# Fitting an antibody to the helices and loops of a bacterial carrier domain

A surface that mixes oily and charged side chains poses a chemical problem. Covering hydrocarbon releases water and is usually favorable, while covering a charge is costly unless a partner replaces that water. Our target, a bacterial carrier domain-containing protein, presents such a surface, with leucine, methionine and isoleucine close to acidic and basic residues.

Target sequence: MTAPSADILRNDVDEIIRRIRPDFKGEIKDADRLREDIGLDSLHAMELLSAVTEKYELDVDIEEVQEVKTVGDVVNFLTTTMG

The binder is an antibody Fv, made of heavy and light variable domains.

Starting design: VH: EVQLVQSGAEVKKPGASVKVSCKASGYSIAFYINYWVRQAPGQGLEWIGEIVKLFDIINFNEKFKSRATLTVDTSTSTAYLELSSLRSEDTAVYYCARGFPEVYWGQGTLVTVSS VL: DIQMTQSPSSLSASVGDRVTITCKASQNIDTRLAWFQQKPGKAPKGLIRSASTLLSGVPSRFSGSGSGTDFTLTISSLQPEDFATYYCQQIHGDTSTFGQGTKVEIK

Numbering runs sequentially along each chain rather than following an antibody scheme. Binder residues are marked heavy or light. All structures and effects on binding described here are computed, not measured.

At the start, heavy I33, F55 and F100 meet the target helix around M46, while heavy F31 and L54 lie against the loop around target I62. The light chain approaches target D41, L43 and H44. Each mutant is built from the best design so far and compared with it.

## The loop around target I62 and the helix around target H44

The predicted effect of heavy K53P on binding is neutral. This CDR-H2 residue forms a backbone hydrogen bond to target Q66, and the bond survives with proline. Next door, heavy L54 gains contact with target L49. The lysine side chain appears dispensable, but replacing it brings no advantage, so the starting design stays.

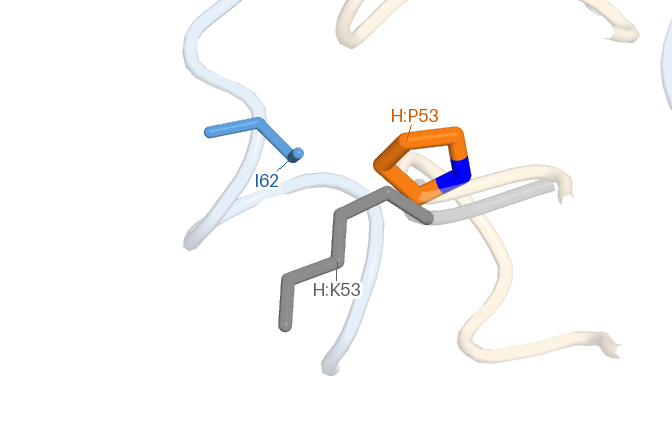
Heavy K53P beside target I62, with the old side chain in gray, the new one in orange and target residues in blue. The close-ups each come from a single predicted structure, whose polar contacts are dashed; the discussion ignores those that don't recur across predictions.

If light R32K were made, binding would probably be compromised. The CDR-L1 arginine rests against target L43 and H44, hydrogen-bonds to H44 and forms a salt bridge with target E47. Lysine keeps both polar interactions but no longer packs against H44, and heavy I33 loses contact with target S42. Arginine's broad, flat tip may fit this pose better, though these small differences are an uncertain explanation. Arginine stays.

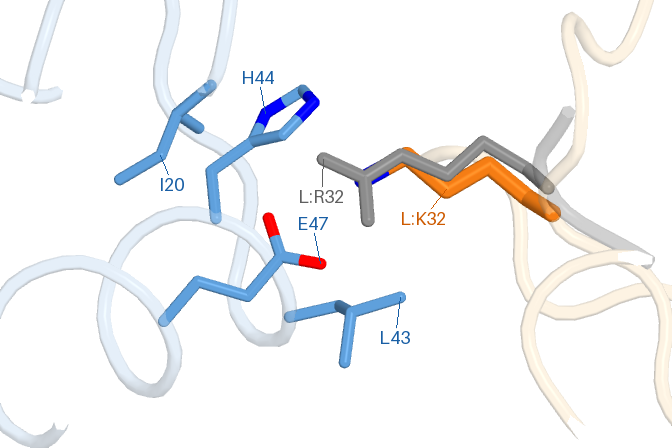
Light R32K near target I20, L43, H44 and E47.

For heavy F31A, the computed verdict is neutral for binding. The phenylalanine in CDR-H1 covers target V60, D61 and I62, whereas alanine reaches only I62. Losing a whole ring at no clear cost suggests that its extra contacts contribute little. The edit is not kept.

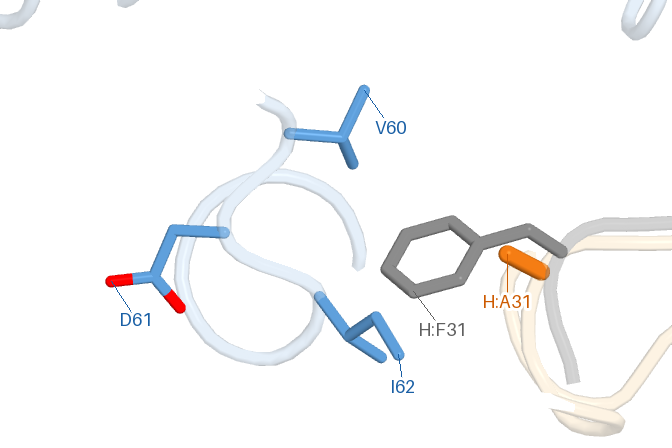
Heavy F31A beside target V60, D61 and I62.

The modelled effect of heavy V103T + light I91A is neutral. Heavy position 103, in CDR-H3, has no lasting contact with the target in either form. In CDR-L3, light I91 lies against target L43, while alanine only grazes L43 and D41. Light R32 also loses its hydrogen bond to target H44. The interface seems to tolerate these losses, and neither edit is carried forward.

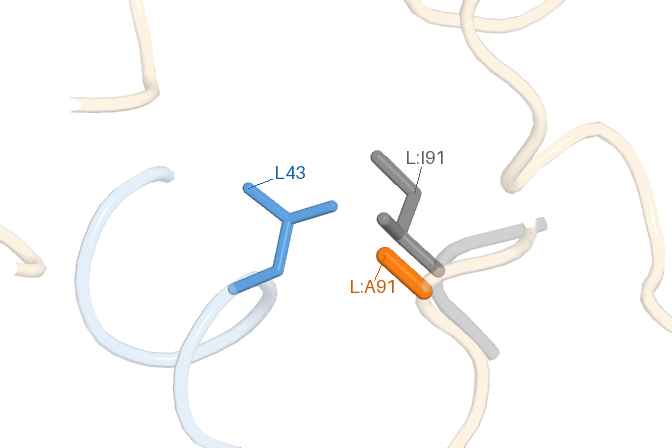
Light I91A beside target L43.

With heavy F31M, binding would probably be improved. Methionine keeps the contact with target I62 but gives up those with V60 and D61, and the hydrogen bond from light R32 to target H44 disappears. A flexible nonpolar chain may settle against I62 more comfortably than a rigid ring. However, alanine touches the same residue without benefit, so the contacts alone do not explain the gain. This mutant becomes the best design so far.

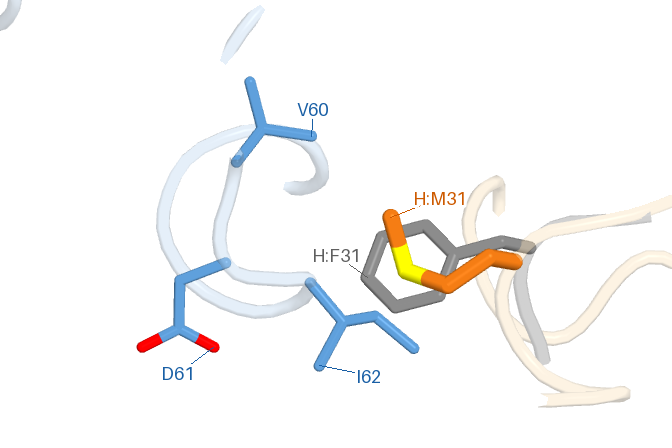
Heavy F31M beside target V60, D61 and I62.

Heavy A30L + light R32N is predicted to be strongly destabilizing for binding. Beforehand, heavy A30 in CDR-H1 just brushes target I62, and light R32 lies against target L43 and H44 while pairing with E47. The mutant cannot be placed reliably on the target, so its contacts are unknown. Asparagine removes charge and reach, and leucine adds bulk. Either could be responsible, and both are discarded.

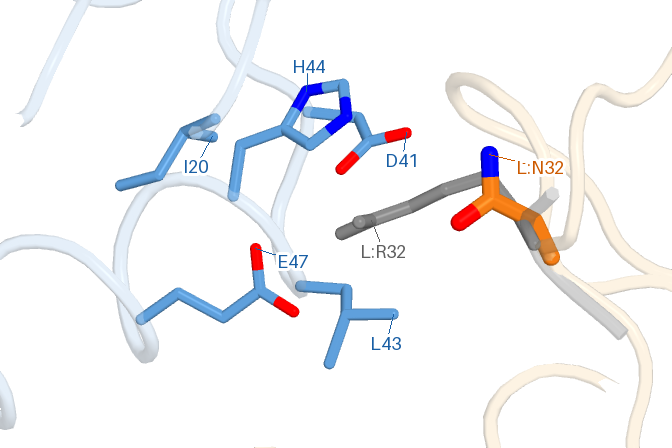
Light R32N near target I20, D41, L43, H44 and E47.

## The patch around target L49 and the region of target D41

The computed effect of heavy L54F on binding is positive. At this point the CDR-H2 leucine touches target L49, I62 and V65. Phenylalanine keeps these contacts and extends to target V68 and F77, a nonpolar setting that plausibly suits a ring.

The surrounding interface shifts too. Heavy M31 gains target L49, heavy V52 gains target M46, and heavy F55 gains target L34. Meanwhile, heavy I33 leaves target S42 and L43, and heavy K53 loses its bond to target Q66. The gain may reflect this whole rearrangement. Heavy L54F joins heavy F31M in the best design so far.

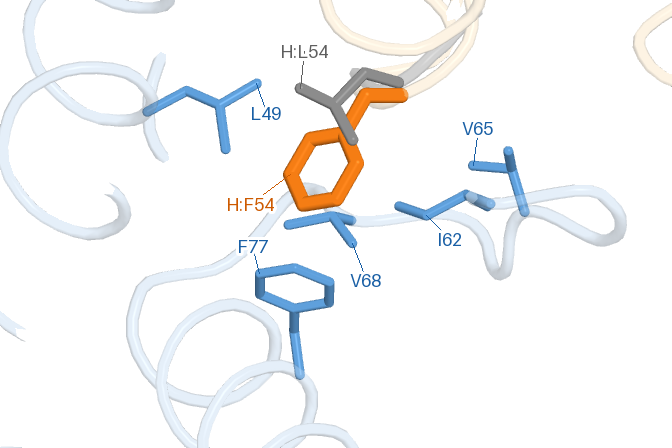
Heavy L54F among target L49, I62, V65, V68 and F77, with the old binder laid onto the new pose.

Making light R32Y would probably compromise binding. In the current pose, the arginine's salt bridge is with target D41. Tyrosine still touches target L43 and hydrogen-bonds to H44, but it loses the packing against H44 and, being uncharged, cannot form the salt bridge. A reasonable inference is that this acidic neighborhood prefers a cation. Arginine stays.

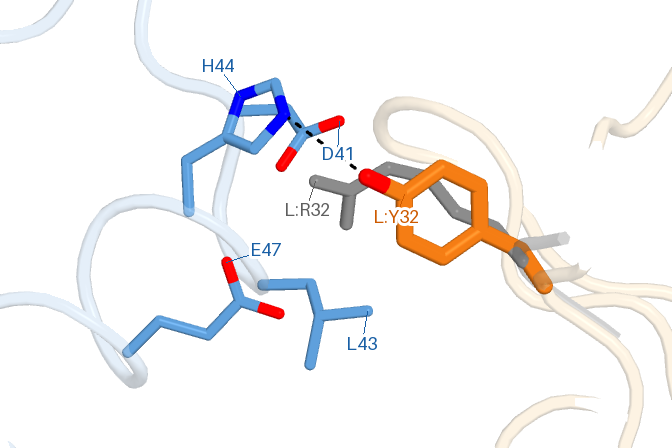
Light R32Y near target D41, L43, H44 and E47.

For heavy F54V, the predicted verdict is neutral. Valine touches target I62 and V65 but not L49, V68 or F77. The earlier arrangement returns: heavy I33 regains target S42 and L43, heavy K53 again bonds to target Q66, and the contacts that heavy M31, V52 and F55 had gained are lost.

The binder may have alternative ways to sit, with comparable merit. Size alone cannot explain this position, since valine roughly matches phenylalanine while leucine falls short. Phenylalanine is retained.

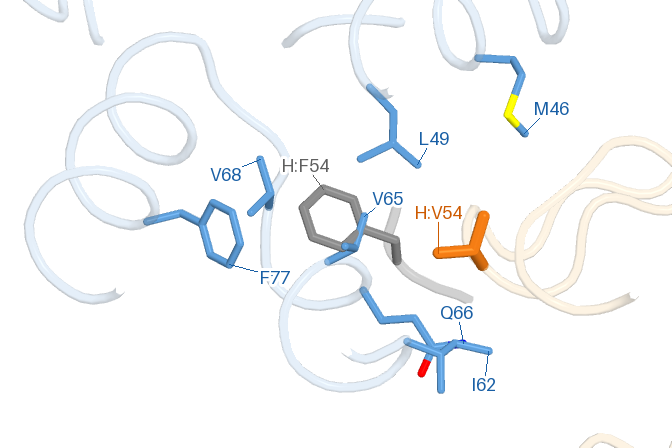
Heavy F54V near target M46, L49, I62, V65, Q66, V68 and F77.

On this background, the modelled effect of light R32K is neutral. Lysine preserves the salt bridge with target D41 and the hydrogen bond to H44, though it stops packing against L43 and H44. Lost packing therefore cannot by itself explain the same edit's cost in the starting design. The different acidic partner may matter. The best design so far is unchanged.

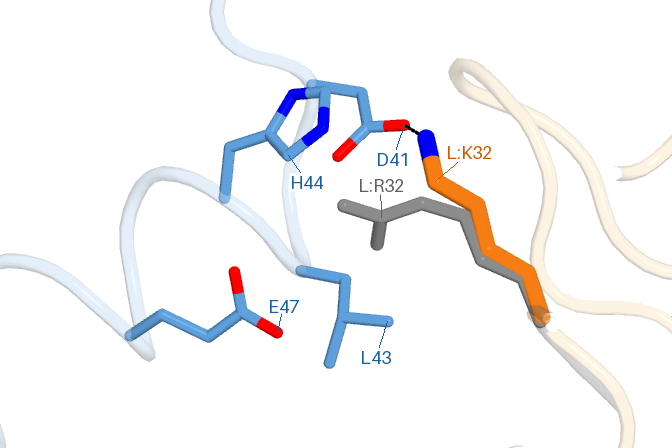
Light R32K near target D41, L43, H44 and E47.

## CDR-H2 and CDR-L3 between target L34 and K69

If heavy N59Y were made, binding would be expected to suffer. The CDR-H2 asparagine sits at the fringe of target R35 and S42, and tyrosine makes firmer contact with R35. However, heavy V52 loses target M46, and the framework residue heavy T74 loses a hydrogen bond to the backbone of target E63. The larger ring may nudge the binder away from more useful contacts. It is not kept.

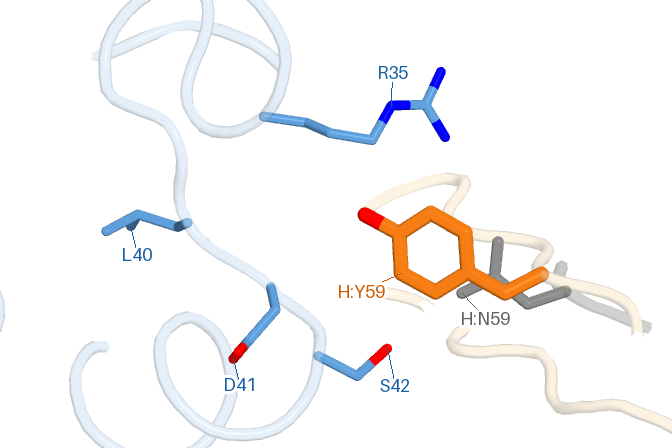
Heavy N59Y near target R35, L40, D41 and S42.

Light G93I is computed to be neutral for binding. The CDR-L3 glycine forms a backbone hydrogen bond with target D41, which isoleucine only skims. Heavy I57 gains contact with target R35, and light D94 moves against target D41, bringing like charges together. The added packing may offset the poorer polar arrangement. Glycine stays.

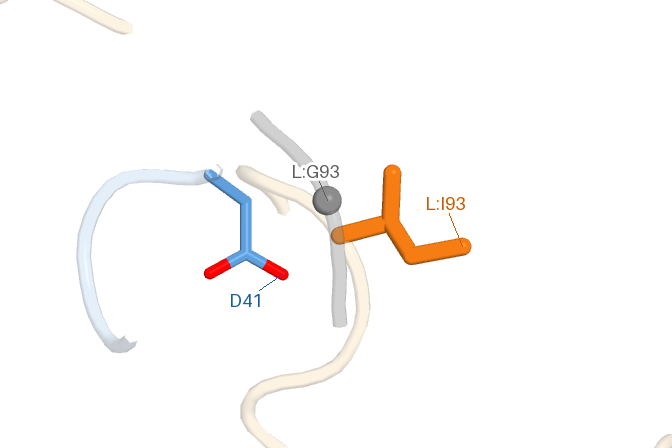
Light G93I beside target D41.

The predicted effect of heavy F55S on binding is strongly negative. This CDR-H2 ring lies against target L34, A45, L49 and V68. Serine loses all of these and only grazes target K69. Heavy F54 also loses target V68 and F77, and heavy V52 loses target M46.

New contacts from heavy A30, Y32 and I33, to target I62, M46 and S42 respectively, do not make up the difference. The ring probably acts as a hydrophobic anchor that also positions its neighbors, a job that a small polar side chain cannot do. Phenylalanine stays.

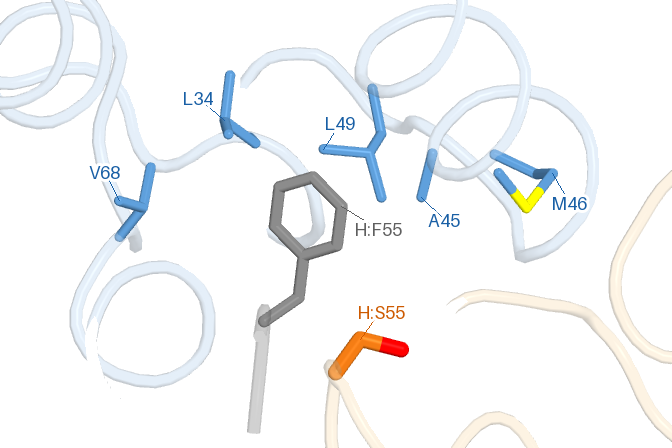
Heavy F55S among target L34, A45, M46, L49 and V68.

With heavy D56G + light I91L, binding would probably be improved. The CDR-H2 aspartate forms a salt bridge with target K69 but also presses against the like-charged target E67. Glycine gives up both interactions and makes a backbone hydrogen bond to K69. Heavy F55 gains one to K69 as well, while heavy F54 loses target V65. At light position 91, isoleucine's packing on target L43 gives way to leucine's faint contact with L43 and D41.

Relief of repulsion and a closer backbone approach are plausible reasons, but neither edit is tested alone, so the credit belongs to the pair. Both enter the best design so far.

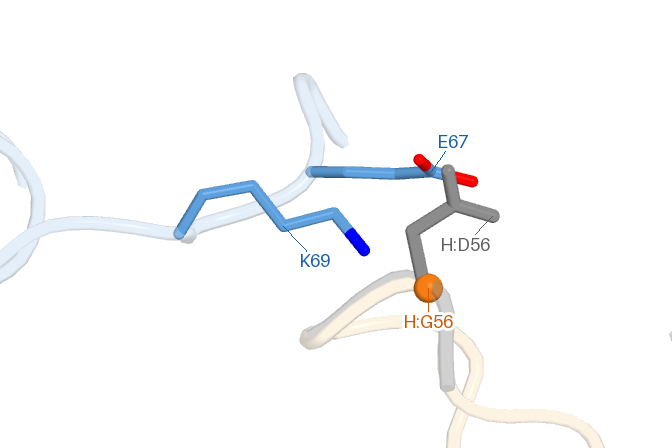
Heavy D56G beside target E67 and K69.

## The heavy-chain aromatics and the light-chain edge

For heavy E50Y + heavy F54W, the computed verdict is strongly destabilizing. In CDR-H2, heavy E50 hydrogen-bonds to target S42. Heavy F54 lies among target L49, I62, V68 and F77, and its backbone bonds to that of V68. The mutant yields no trustworthy bound structure. Both edits add bulk, so crowding is possible, but the loss cannot be assigned to either. Neither is kept.

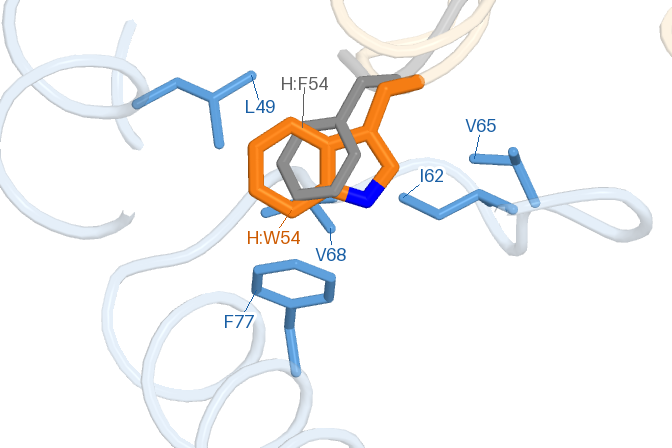
Heavy F54W near target L49, I62, V65, V68 and F77, with the mutant laid onto the earlier design's pose.

The expected effect of heavy Y32F on binding is neutral. Both rings make only glancing contact with target M46 from CDR-H1. The hydroxyl apparently adds little at this interface, and tyrosine stays.

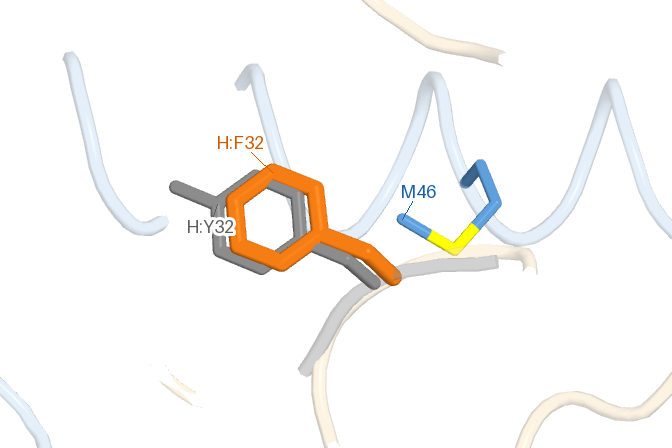
Heavy Y32F beside target M46.

If light R32K were made on this background, binding would probably be untouched. Lysine reproduces the arginine's salt bridge with target D41, its hydrogen bond to H44 and its packing against L43 and H44. Either cation appears to serve in this pose, and arginine is retained.

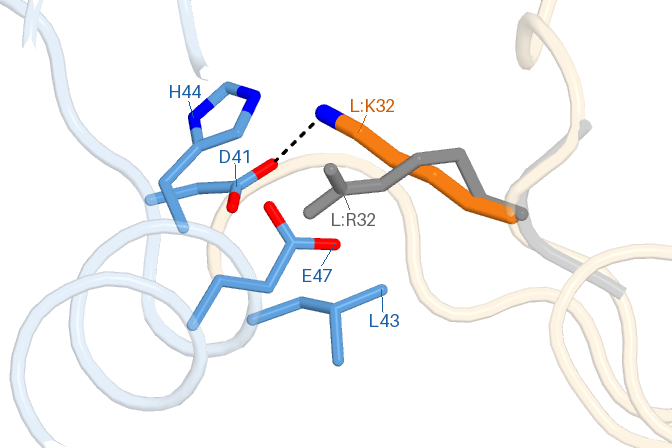
Light R32K near target D41, L43, H44 and E47.

Heavy F54Y + light G93L is predicted to be destabilizing for binding. Tyrosine keeps target L49, V68 and F77, along with the backbone bond to V68, but trades I62 for V65. Light L93 preserves glycine's backbone bond to target D41. Heavy M31, heavy I57 and light D94 gain contact with target F77, R35 and D41 respectively, while heavy G56 loses its bond to target K69.

A hydroxyl may sit poorly in the oily patch, or the approach of light D94 to another acid may be costly. The pair does not separate these possibilities, and neither edit is kept.

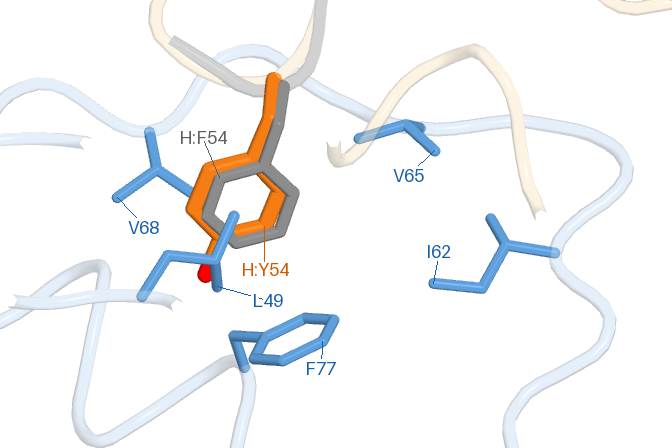
Heavy F54Y among target L49, I62, V65, V68 and F77.

## The interface as a whole

The best design overall carries heavy F31M + heavy L54F + heavy D56G + light I91L. It is predicted to bind far better than the starting design, and its interface is modelled with confidence.

Final design: VH: EVQLVQSGAEVKKPGASVKVSCKASGYSIAMYINYWVRQAPGQGLEWIGEIVKFFGIINFNEKFKSRATLTVDTSTSTAYLELSSLRSEDTAVYYCARGFPEVYWGQGTLVTVSS VL: DIQMTQSPSSLSASVGDRVTITCKASQNIDTRLAWFQQKPGKAPKGLIRSASTLLSGVPSRFSGSGSGTDFTLTISSLQPEDFATYYCQQLHGDTSTFGQGTKVEIK

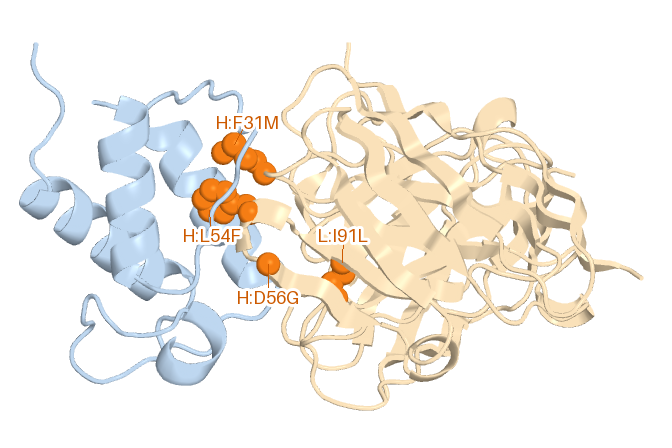
The whole final complex, with the target in pale blue, the binder in pale orange and side chains that differ from the start as orange spheres.

The predictions favor nonpolar side chains over the target's oily patch. Heavy F55, against target L34, A45, L49 and V68, has the clearest case for a large hydrophobic group. Heavy position 54 does well with phenylalanine, although valine is comparable. Heavy position 31 favors methionine, which in the final model touches target L49, V60 and I62. Heavy I33, V52 and F100 cover target M46, but their alternatives are untested.

At the polar edges, the predictions favor a cation at light position 32, near target D41 and H44. Arginine is the safer choice, since lysine matches it only on the later backgrounds. Glycine at heavy position 56, adopted together with light L91, accompanies backbone bonding to target K69 and leaves no acid beside target E67. The model also pairs heavy E50 with target S42, heavy T74 with target E63, light G93 with target D41, and light D94 with target R35.

The predictions argue against serine at heavy position 55 and against tyrosine at light position 32 or heavy position 59. Larger rings at heavy positions 50 and 54, leucine at heavy position 30 or light position 93, and asparagine at light position 32 also call for caution, though each appears only alongside another edit.